# Editing an antibody against a flavin reductase family protein

A tyrosine sits in a loop of our target, a flavin reductase family protein from Alphaproteobacteria, offering both an aromatic ring and backbone hydrogen bonds. The antibody Fv we start from is modelled against that loop and the neighbouring strands and helix. Every structure and binding verdict here comes from computation, not experiment.

Target: MATKHLLEMEPVDPLMFRNVMGTFATGVAVVTSVADGVDHGMTMNALTSVSLEPCMLLICPRRGSATGRAISESGHFVVNILTSDQNDLSSQFMGNFEDRFEGVDVESSYAGPMLAGALAHIGCRVSNIHTAGDHDIVLAEALFCNGSEGSPLLFFKGGLGGFAPEGATGSDVGWSKAPRRAGATGVAKF

Starting Fv: VH: QVQLQQSGPELVRPGASVKISCKASGYSFKHHEMNWVKQRPGQGLEWIGWIFPGSGYTKYNEKFKGKATLTVDKSSSTAFMQLSSLTSEDSAVYFCATRSARNKEYWGQGTTVTVSS VL: DIVMTQAAFSNPVTLGTSASISCRSSKSLLSENQIIYFYWYLQRPGQSPQLLIYRVSKRQSGVPDRFSGSGSGTDFALRISRVEAEDVGVYYCGQDLFHLFTFGTGTKLELK

Co-folded model of the target and the binder:
């Protein structure tokens, strides 16, 4: 019975890999930084905690991104973890918009711009940068953080949605409703 | 324009406490750490500690734990340092400074504390 | 605890010549691919300290290009080409490991 439900293994290619990795649901963040007085930011889900002593995390920006260069140059960045109500903000920090920060409410910090209304902010100082294929691994110390009440914006199989913990009521969580996607207009991946 | 304006000189007796202030303007006070630095006459710079005004979280140089207490008033964008159990060793100029992630630091003008017996 | 050691005085220099100021860390500040948060400050007489160099070798905005920083591991240096009278003062190195700052002992730059 178990072998009847197993898919055959196939050689990896980039599209299949991206699609399979999309089954690993993640939060969604905007990573922000400042270089030469210019604010930068990009939407990403390539984020993980690394250490508690000291507090460290990593992010994986695409090599050559303007935000990745700003992080390397400044040595600092903010992780802005998005709420389920911030799908539009997520979309705004994708792509090649000339004025990504237009109409965006920010507060300045030591590590860069903090996006108003985010579920959490983590101000980071870069420790190490390693190149890995077409991305960099940016290892960083967490300097300050905060968190607020709210439901996270989640990414799963190319779609965006909310979190519904077991026993939660519908008004507190987005997953009690059909997941909102960037949908037919279709941001496929970060 | 960023400015850090410190309180005026203090003349105090041994064993007393003193509280000096650093009023900030021109930037987002609660999201930039505020540092305090000591300089005795003719001596070098010693880092005392910093406070993150948004949370009130502090870090201290071990030498100054129990001597210095850092606080803020977010509504007035003012940082404070209290020095307790004053001795002649505490006679110094005290600076506040905020550090930029990039390439800008701003320093207050310094506050002279004189502990006279 | 990290101790940053400097000589108390530089060799006296003539205006327009170069000067070099050294700073030694009691522990190595380097691991592979690690960013080094190392600083140089100038304190002119009667003034607050001024940041000159950050991240070992990057000049603060508005700092003349005659100032340059270098070093790794335990040994760091500030070079001043074409010393000017306004460069007189005390130079402090600084480092920042896990957001615990340490100043060097300071080096006074003197003119002949």
């Amino acid at each position: 019975m178990a072998t009847k439900h197993l898919l055959e293994m196939e050689p990896v290619d980039p599209l299949m890999f991206r699609n399979v990795m999309g089954t690993f649901a993640t939060g969604v963040a905007v990573v922000t930084s400042v270089a030469d007085g210019v604010d930068h930011g990009m939407t990403m889900n390539a984020l993980t905690s690394v250490s508690l002593e000291p507090c460290m995390l990593l992010i994986c920006p695409r090599r050559g991104s303007a935000t990745g260069r700003a992080i390397s140059e400044s040595g600092h960045f903010v992780v802005n973890i998005l709420t389920s109500d911030q799908n539009d903000l997520s979309s705004q920090f994708m792509g090649n918009f000339e004025d990504r920060f237009e109409g965006v409410d920010v507060e300045s910090s030591y590590a860069g711009p903090m996006l108003a209304g985010a579920l959490a902010h983590i101000g980071c100082r870069v420790s190490n940068i390693h190149t890995a294929g077409d991305h960099d691994i940016v290892l960083a110390e967490a300097l300050f953080c905060n968190g607020s009440e709210g439901s996270p914006l989640l990414f799963f199989k190319g779609g965006l949605g909310g979190f519904a913990p077991e026993g939660a009521t519908g008004s507190d969580v987005g997953w009690s409703k059909a997941p909102r996607r960037a949908g037919a207009t279709g941001v496929a991946k970060f | 324009q960023v400015q850090l304006q410190q309180s005026g000189p203090e003349l105090v007796r041994p064993g007393a406490s003193v509280k000096i202030s650093c009023k900030a303007s021109g930037y987002s006070f609660k999201h930039h750490e505020m540092n305090w630095v000591k300089q005795r006459p003719g001596q070098g710079l010693e880092w005392i500690g910093w406070i993150f005004p948004g949370s009130g979280y502090t870090k201290y140089n071990e030498k100054f734990k129990g001597k210095a207490t850092l606080t803020v008033d977010k509504s007035s964008s003012t940082a404070f340092m209290q020095l307790s159990s004053l001795t002649s060793e505490d006679s110094a100029v005290y600076f506040c400074a905020t550090r930029s992630a990039r390439n800008k630091e701003y320093w207050g003008q310094g506050t002279t504390v004189t502990v006279s017996s | 605890d990290i101790v940053m050691t400097q000589a108390a005085f530089s060799n006296p220099v003539t205006l327009g010549t170069s000067a070099s100021i050294s700073c030694r860390s009691s522990k190595s500040l380097l691991s592979e691919n690690q960013i080094i948060y190392f600083y140089w400050y100038l304190q002119r007489p009667g003034q607050s300290p001024q940041l000159l160099i950050y991240r070992v070798s990057k000049r603060q905005s508005g700092v003349p290009d005659r100032f340059s920083g270098s070093g790794s591991g335990t040994d760091f240096a500030l070079r001043i080409s074409r010393v000017e009278a306004e460069d007189v003062g005390v130079y402090y190195c600084g480092q920042d490991l896990f957001h615990l700052f340490t100043f060097g002992t300071g080096t006074k730059l003197e003119l002949k």

Antibody residues carry HC (heavy chain) or LC (light chain), numbered sequentially along each chain. Residues without a prefix belong to the target, including that tyrosine, Y110. Each mutant is compared with the parent sequence, meaning the best design so far.

## HC R99D/S100N

The predicted change in binding for HC R99D/S100N is a decrease. In CDR-H3, HC R99 rests against Y110, which HC S100 only grazes. The arginine also lies near the positive R125, so aspartate might ease repulsion, but it has much less surface to offer the ring. The mutant has no reliable pose, leaving the cause open.

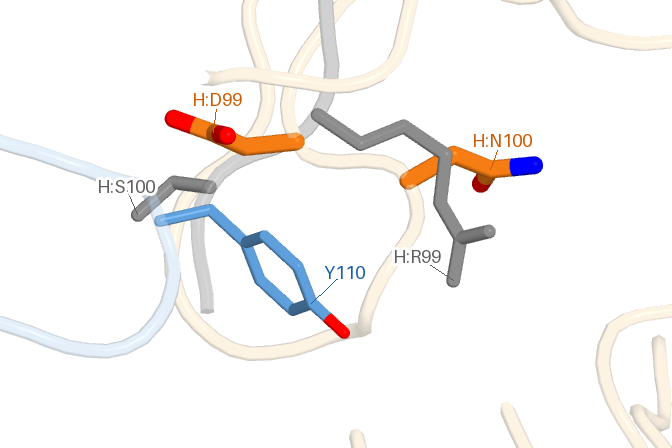
HC R99D/S100N beside Y110, with old side chains gray, new ones orange and target residues blue. The close-ups each come from a single predicted structure, whose polar contacts are dashed; the description keeps to bonds found in a majority of the models.

## HC H32R and LC S31H/H99W

The verdict on HC H32R with LC S31H/H99W is a badly impaired binder, by prediction. In the parent sequence, HC H32 lies against S109 and Y110, LC H99 meets L143, and LC S31 brushes N128. All three replacements are larger, so crowding is plausible, but there is no dependable pose to check.

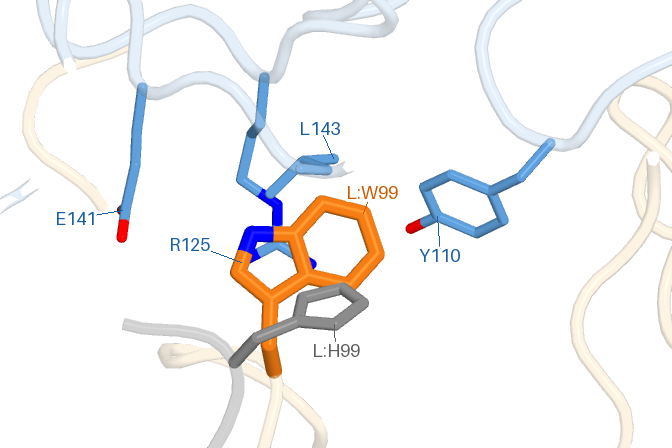
LC H99W with target residues Y110, R125, E141 and L143.

## HC F52I and LC N33T

HC F52I with LC N33T yields a binder predicted to grip less firmly than the parent sequence. HC F52 in CDR-H2 contacts F144, while LC N33 in CDR-L1 hydrogen-bonds to N128 and H130. The edits remove an aromatic ring and an amide. Either could matter, and the new complex is too uncertain to say.

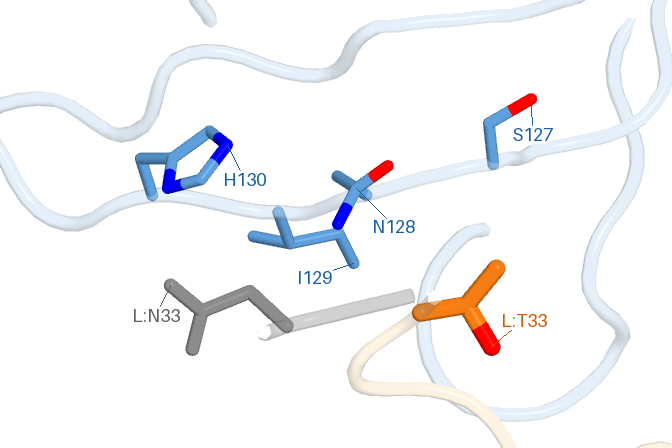
LC N33T with target residues S127 through H130.

## LC Q34E/Y37V/R55F

LC Q34E/Y37V/R55F seems to diminish predicted affinity sharply. LC Q34 hardly reaches the target, but LC Y37 leans on R125 and hydrogen-bonds to the backbone of G75 and V126. LC R55 bonds to the backbone of helix residues S72 and E73. Valine and phenylalanine side chains cannot make such bonds, a likely explanation, though no trustworthy pose emerges.

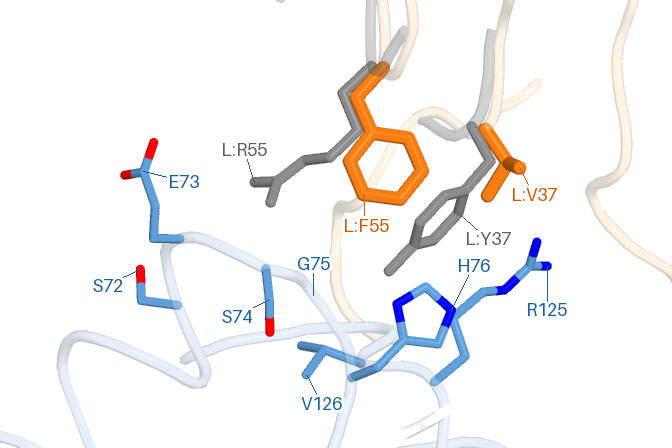
LC R55F and LC Y37V, overlaid on the earlier pose, near S72 through H76, R125 and V126.

## HC E33V and LC N33V/F98Y

HC E33V with LC N33V/F98Y greatly weakens modelled binding. HC E33 has no stable contact to lose, and LC F98 only skims P54, R125 and E141. Valine at LC 33 removes the amide beside H130, but with three edits and no settled pose, we cannot assign the loss.

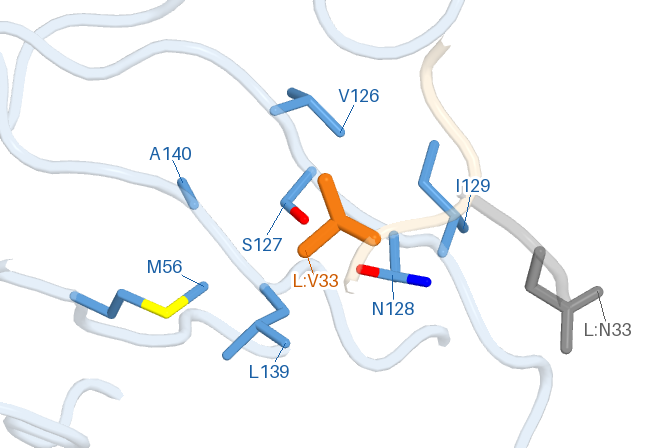
LC N33V, overlaid on the earlier pose, near V126 through I129, M56, L139 and A140.

## HC E33F and LC E32K

For HC E33F with LC E32K, the predicted change in binding is a large increase. In CDR-H1, a glutamate with no lasting contact becomes a phenylalanine nestled against Y110, L143 and F144. LC K32, meanwhile, loses the backbone hydrogen bond to N128 and only grazes it. Covering that hydrophobic patch is the likelier source of the gain, though neither edit is tested alone. Both enter the parent sequence.

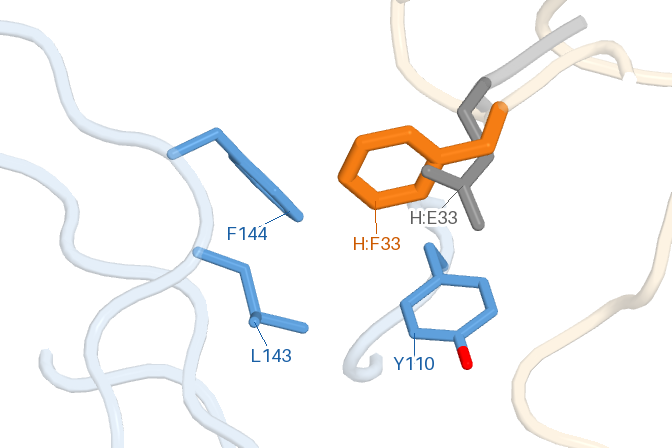
HC E33F with target residues Y110, L143 and F144.

## HC K30D/N103L

HC K30D/N103L is predicted to be a roughly equivalent binder. HC K30 just reaches E107, HC N103 brushes E73 and S74, and neither replacement keeps a steady contact. Both positions appear peripheral, and the parent sequence stands.

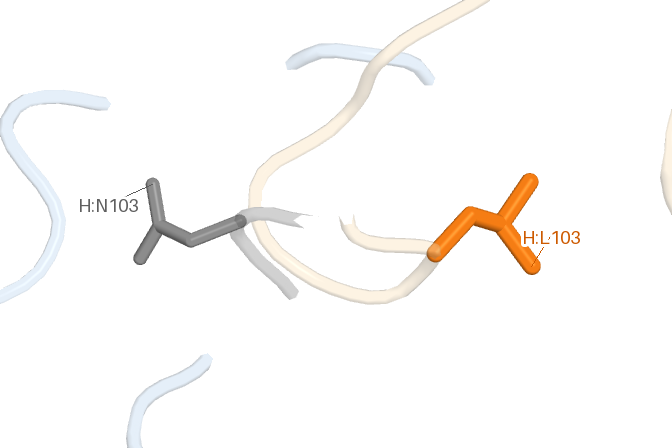
HC N103L, with the old binder overlaid on the new pose and no target residue near enough to draw.

## HC H31Y and LC I35L

HC H31Y with LC I35L gives a binder expected to hold the target more firmly. HC Y31 gives up histidine's hydrogen bond to E107, but keeps the packing against E107, S109 and M114 and the backbone bond with Y110. LC L35 retains its V126 contact and its backbone bond with S127, while its packing shifts from S127 to I129. A broader ring and a more hydrophobic partner for the leucine may each help. Both edits carry forward.

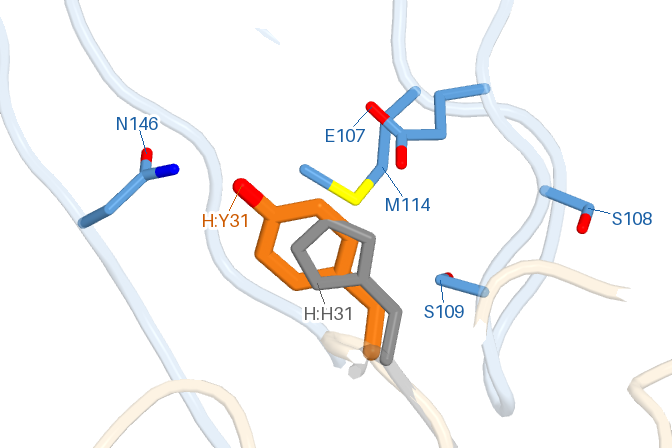
HC H31Y with target residues E107, S108, S109, M114 and N146.

## HC S28A and LC L35S

HC S28A with LC L35S appears to lower computed affinity. Without its hydroxyl, HC A28 loses the hydrogen bonds to E107 and the S108 backbone. LC S35 still meets V126 and S127 but no longer reaches I129. Either loss could account for the drop.

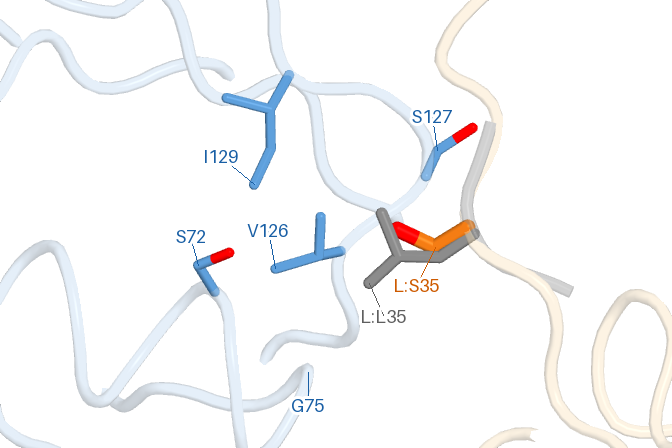
LC L35S with target residues S72, G75, V126, S127 and I129.

## HC S28Y/R99S and LC Y54K

HC S28Y/R99S with LC Y54K weakens predicted binding substantially. HC Y28 rests on S108 but makes neither of serine's hydrogen bonds. Nearby, HC H32 loses its S109 backbone bond and Y110 packing, and HC F33 leaves F144. HC R99 and framework residue LC Y54 have only glancing contacts in the parent sequence, to Y110 and E73 respectively. A disturbed CDR-H1 is therefore a reasonable suspect, apparently outweighing a new salt bridge from HC R102 to D39.

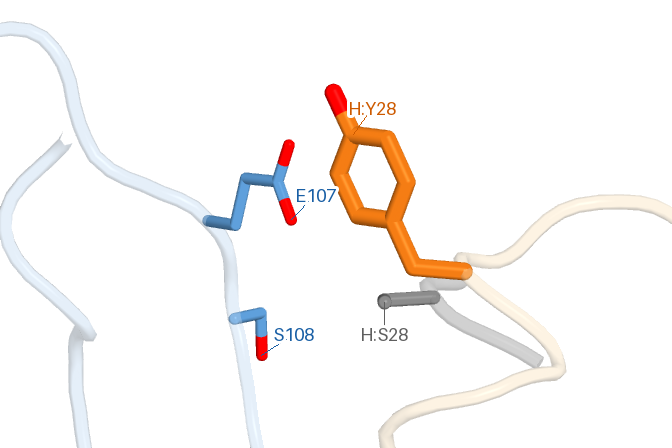
HC S28Y with target residues E107 and S108.

## LC N33S/F98D/H99L

The computed change in binding for LC N33S/F98D/H99L is an increase. In CDR-L3, LC L99 keeps the L143 contact and adds R125, whose long stem suits an aliphatic neighbour. LC D98 only skirts R125, though its charge is complementary. LC S33 trades hydrogen bonds with I129 and H130 for contact with V126, so asparagine is evidently dispensable here.

Elsewhere, HC Y31 gains F144 and a hydrogen bond to N146, and HC R102 pairs with D39, while HC F33 lets go of F144 and LC L35 of V126. Credit belongs to the set, and all three edits join the parent sequence.

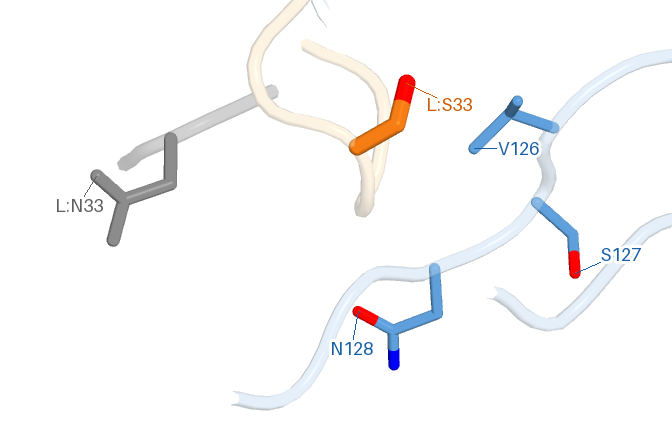
LC N33S, with the old binder overlaid on the new pose, near V126, S127 and N128.

## HC K104R and LC L97K

HC K104R with LC L97K comes out as a poorer binder in the prediction. HC 104 has no steady contact before or after, and LC 97 only grazes R125 either way, so direct contacts explain little. The effect may be indirect: HC Y31 loses F144 and N146, and HC S28 its S108 bond, although some packing returns elsewhere.

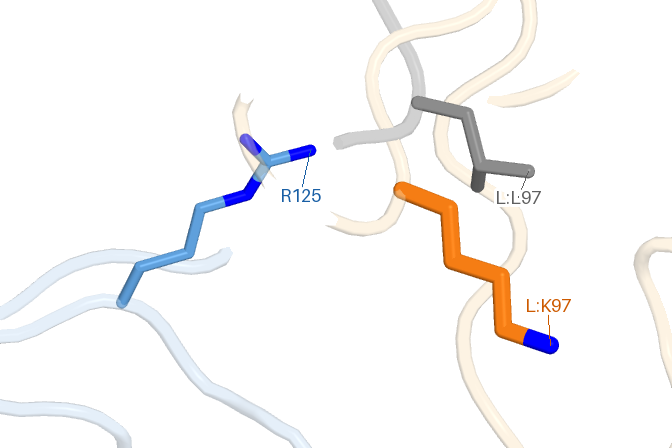
LC L97K beside target residue R125.

## HC H32F/F33R

HC H32F/F33R produces a binder predicted to grip far less firmly. HC H32 lies along S108, S109 and Y110 and hydrogen-bonds to the S109 backbone, which a phenylalanine ring cannot do. Arginine at HC 33 would bring charge to the patch formed by Y110 and L143. Both look like poor matches, but no credible pose is available to confirm it.

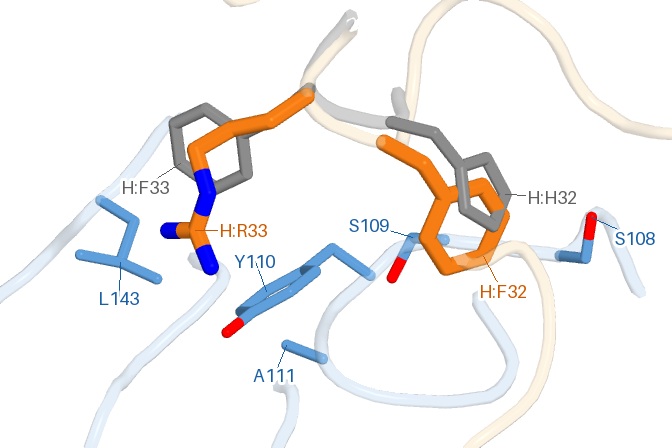
HC H32F/F33R, overlaid on the earlier pose, near S108 through A111 and L143.

## LC Q34G/L97K

LC Q34G/L97K seems to leave predicted affinity about intact. LC 34 has no stable contact in either form, and LC K97 loses only a faint touch on R125. This hints that the earlier drop with LC L97K owes something to HC K104R, though the lysine is never tested alone. The parent sequence is unchanged.

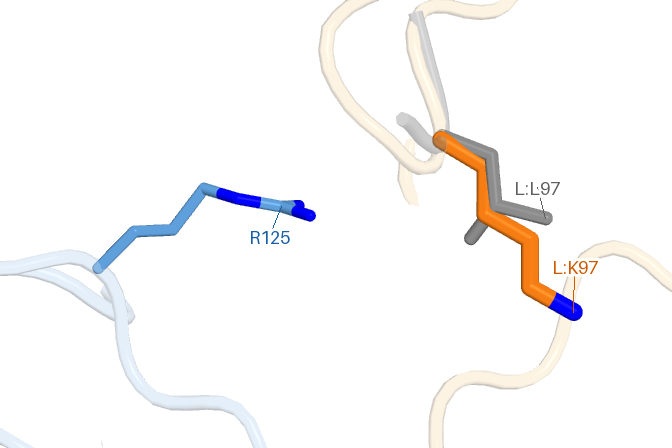
LC L97K next to target residue R125.

## What this target wants

The best design carries HC H31Y/E33F and LC E32K/N33S/I35L/F98D/H99L. Its modelled interface is confident, and it is predicted to bind far better than the starting Fv.

Final Fv: VH: QVQLQQSGPELVRPGASVKISCKASGYSFKYHFMNWVKQRPGQGLEWIGWIFPGSGYTKYNEKFKGKATLTVDKSSSTAFMQLSSLTSEDSAVYFCATRSARNKEYWGQGTTVTVSS VL: DIVMTQAAFSNPVTLGTSASISCRSSKSLLSKSQLIYFYWYLQRPGQSPQLLIYRVSKRQSGVPDRFSGSGSGTDFALRISRVEAEDVGVYYCGQDLDLLFTFGTGTKLELK

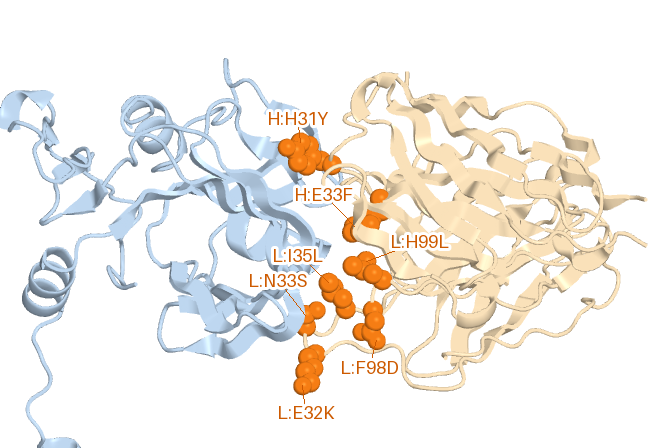
The final complex, with the target pale blue, the binder pale orange and side chains that differ from the start as orange spheres.

The predictions favor aromatic rings at HC 31, HC 33 and HC 52, covering M114, Y110, L143 and F144. Alongside them, they favor serine at HC 28 and histidine at HC 32, hydrogen-bonding along E107 through S109. R125 is met by tyrosine at LC 37, leucine at LC 99 and a salt bridge from LC D96. Positive side chains suit the acidic and backbone partners nearby: HC R102 with D39, LC K58 with D36, and LC R55 with the E73 backbone.

The predictions argue against putting charge at HC 33 or stripping the hydrogen-bonding side chains from HC 28, HC 32, LC 37 and LC 55. HC 30, HC 103 and LC 34 look more forgiving. Because every mutant combines edits, each of these preferences remains an inference.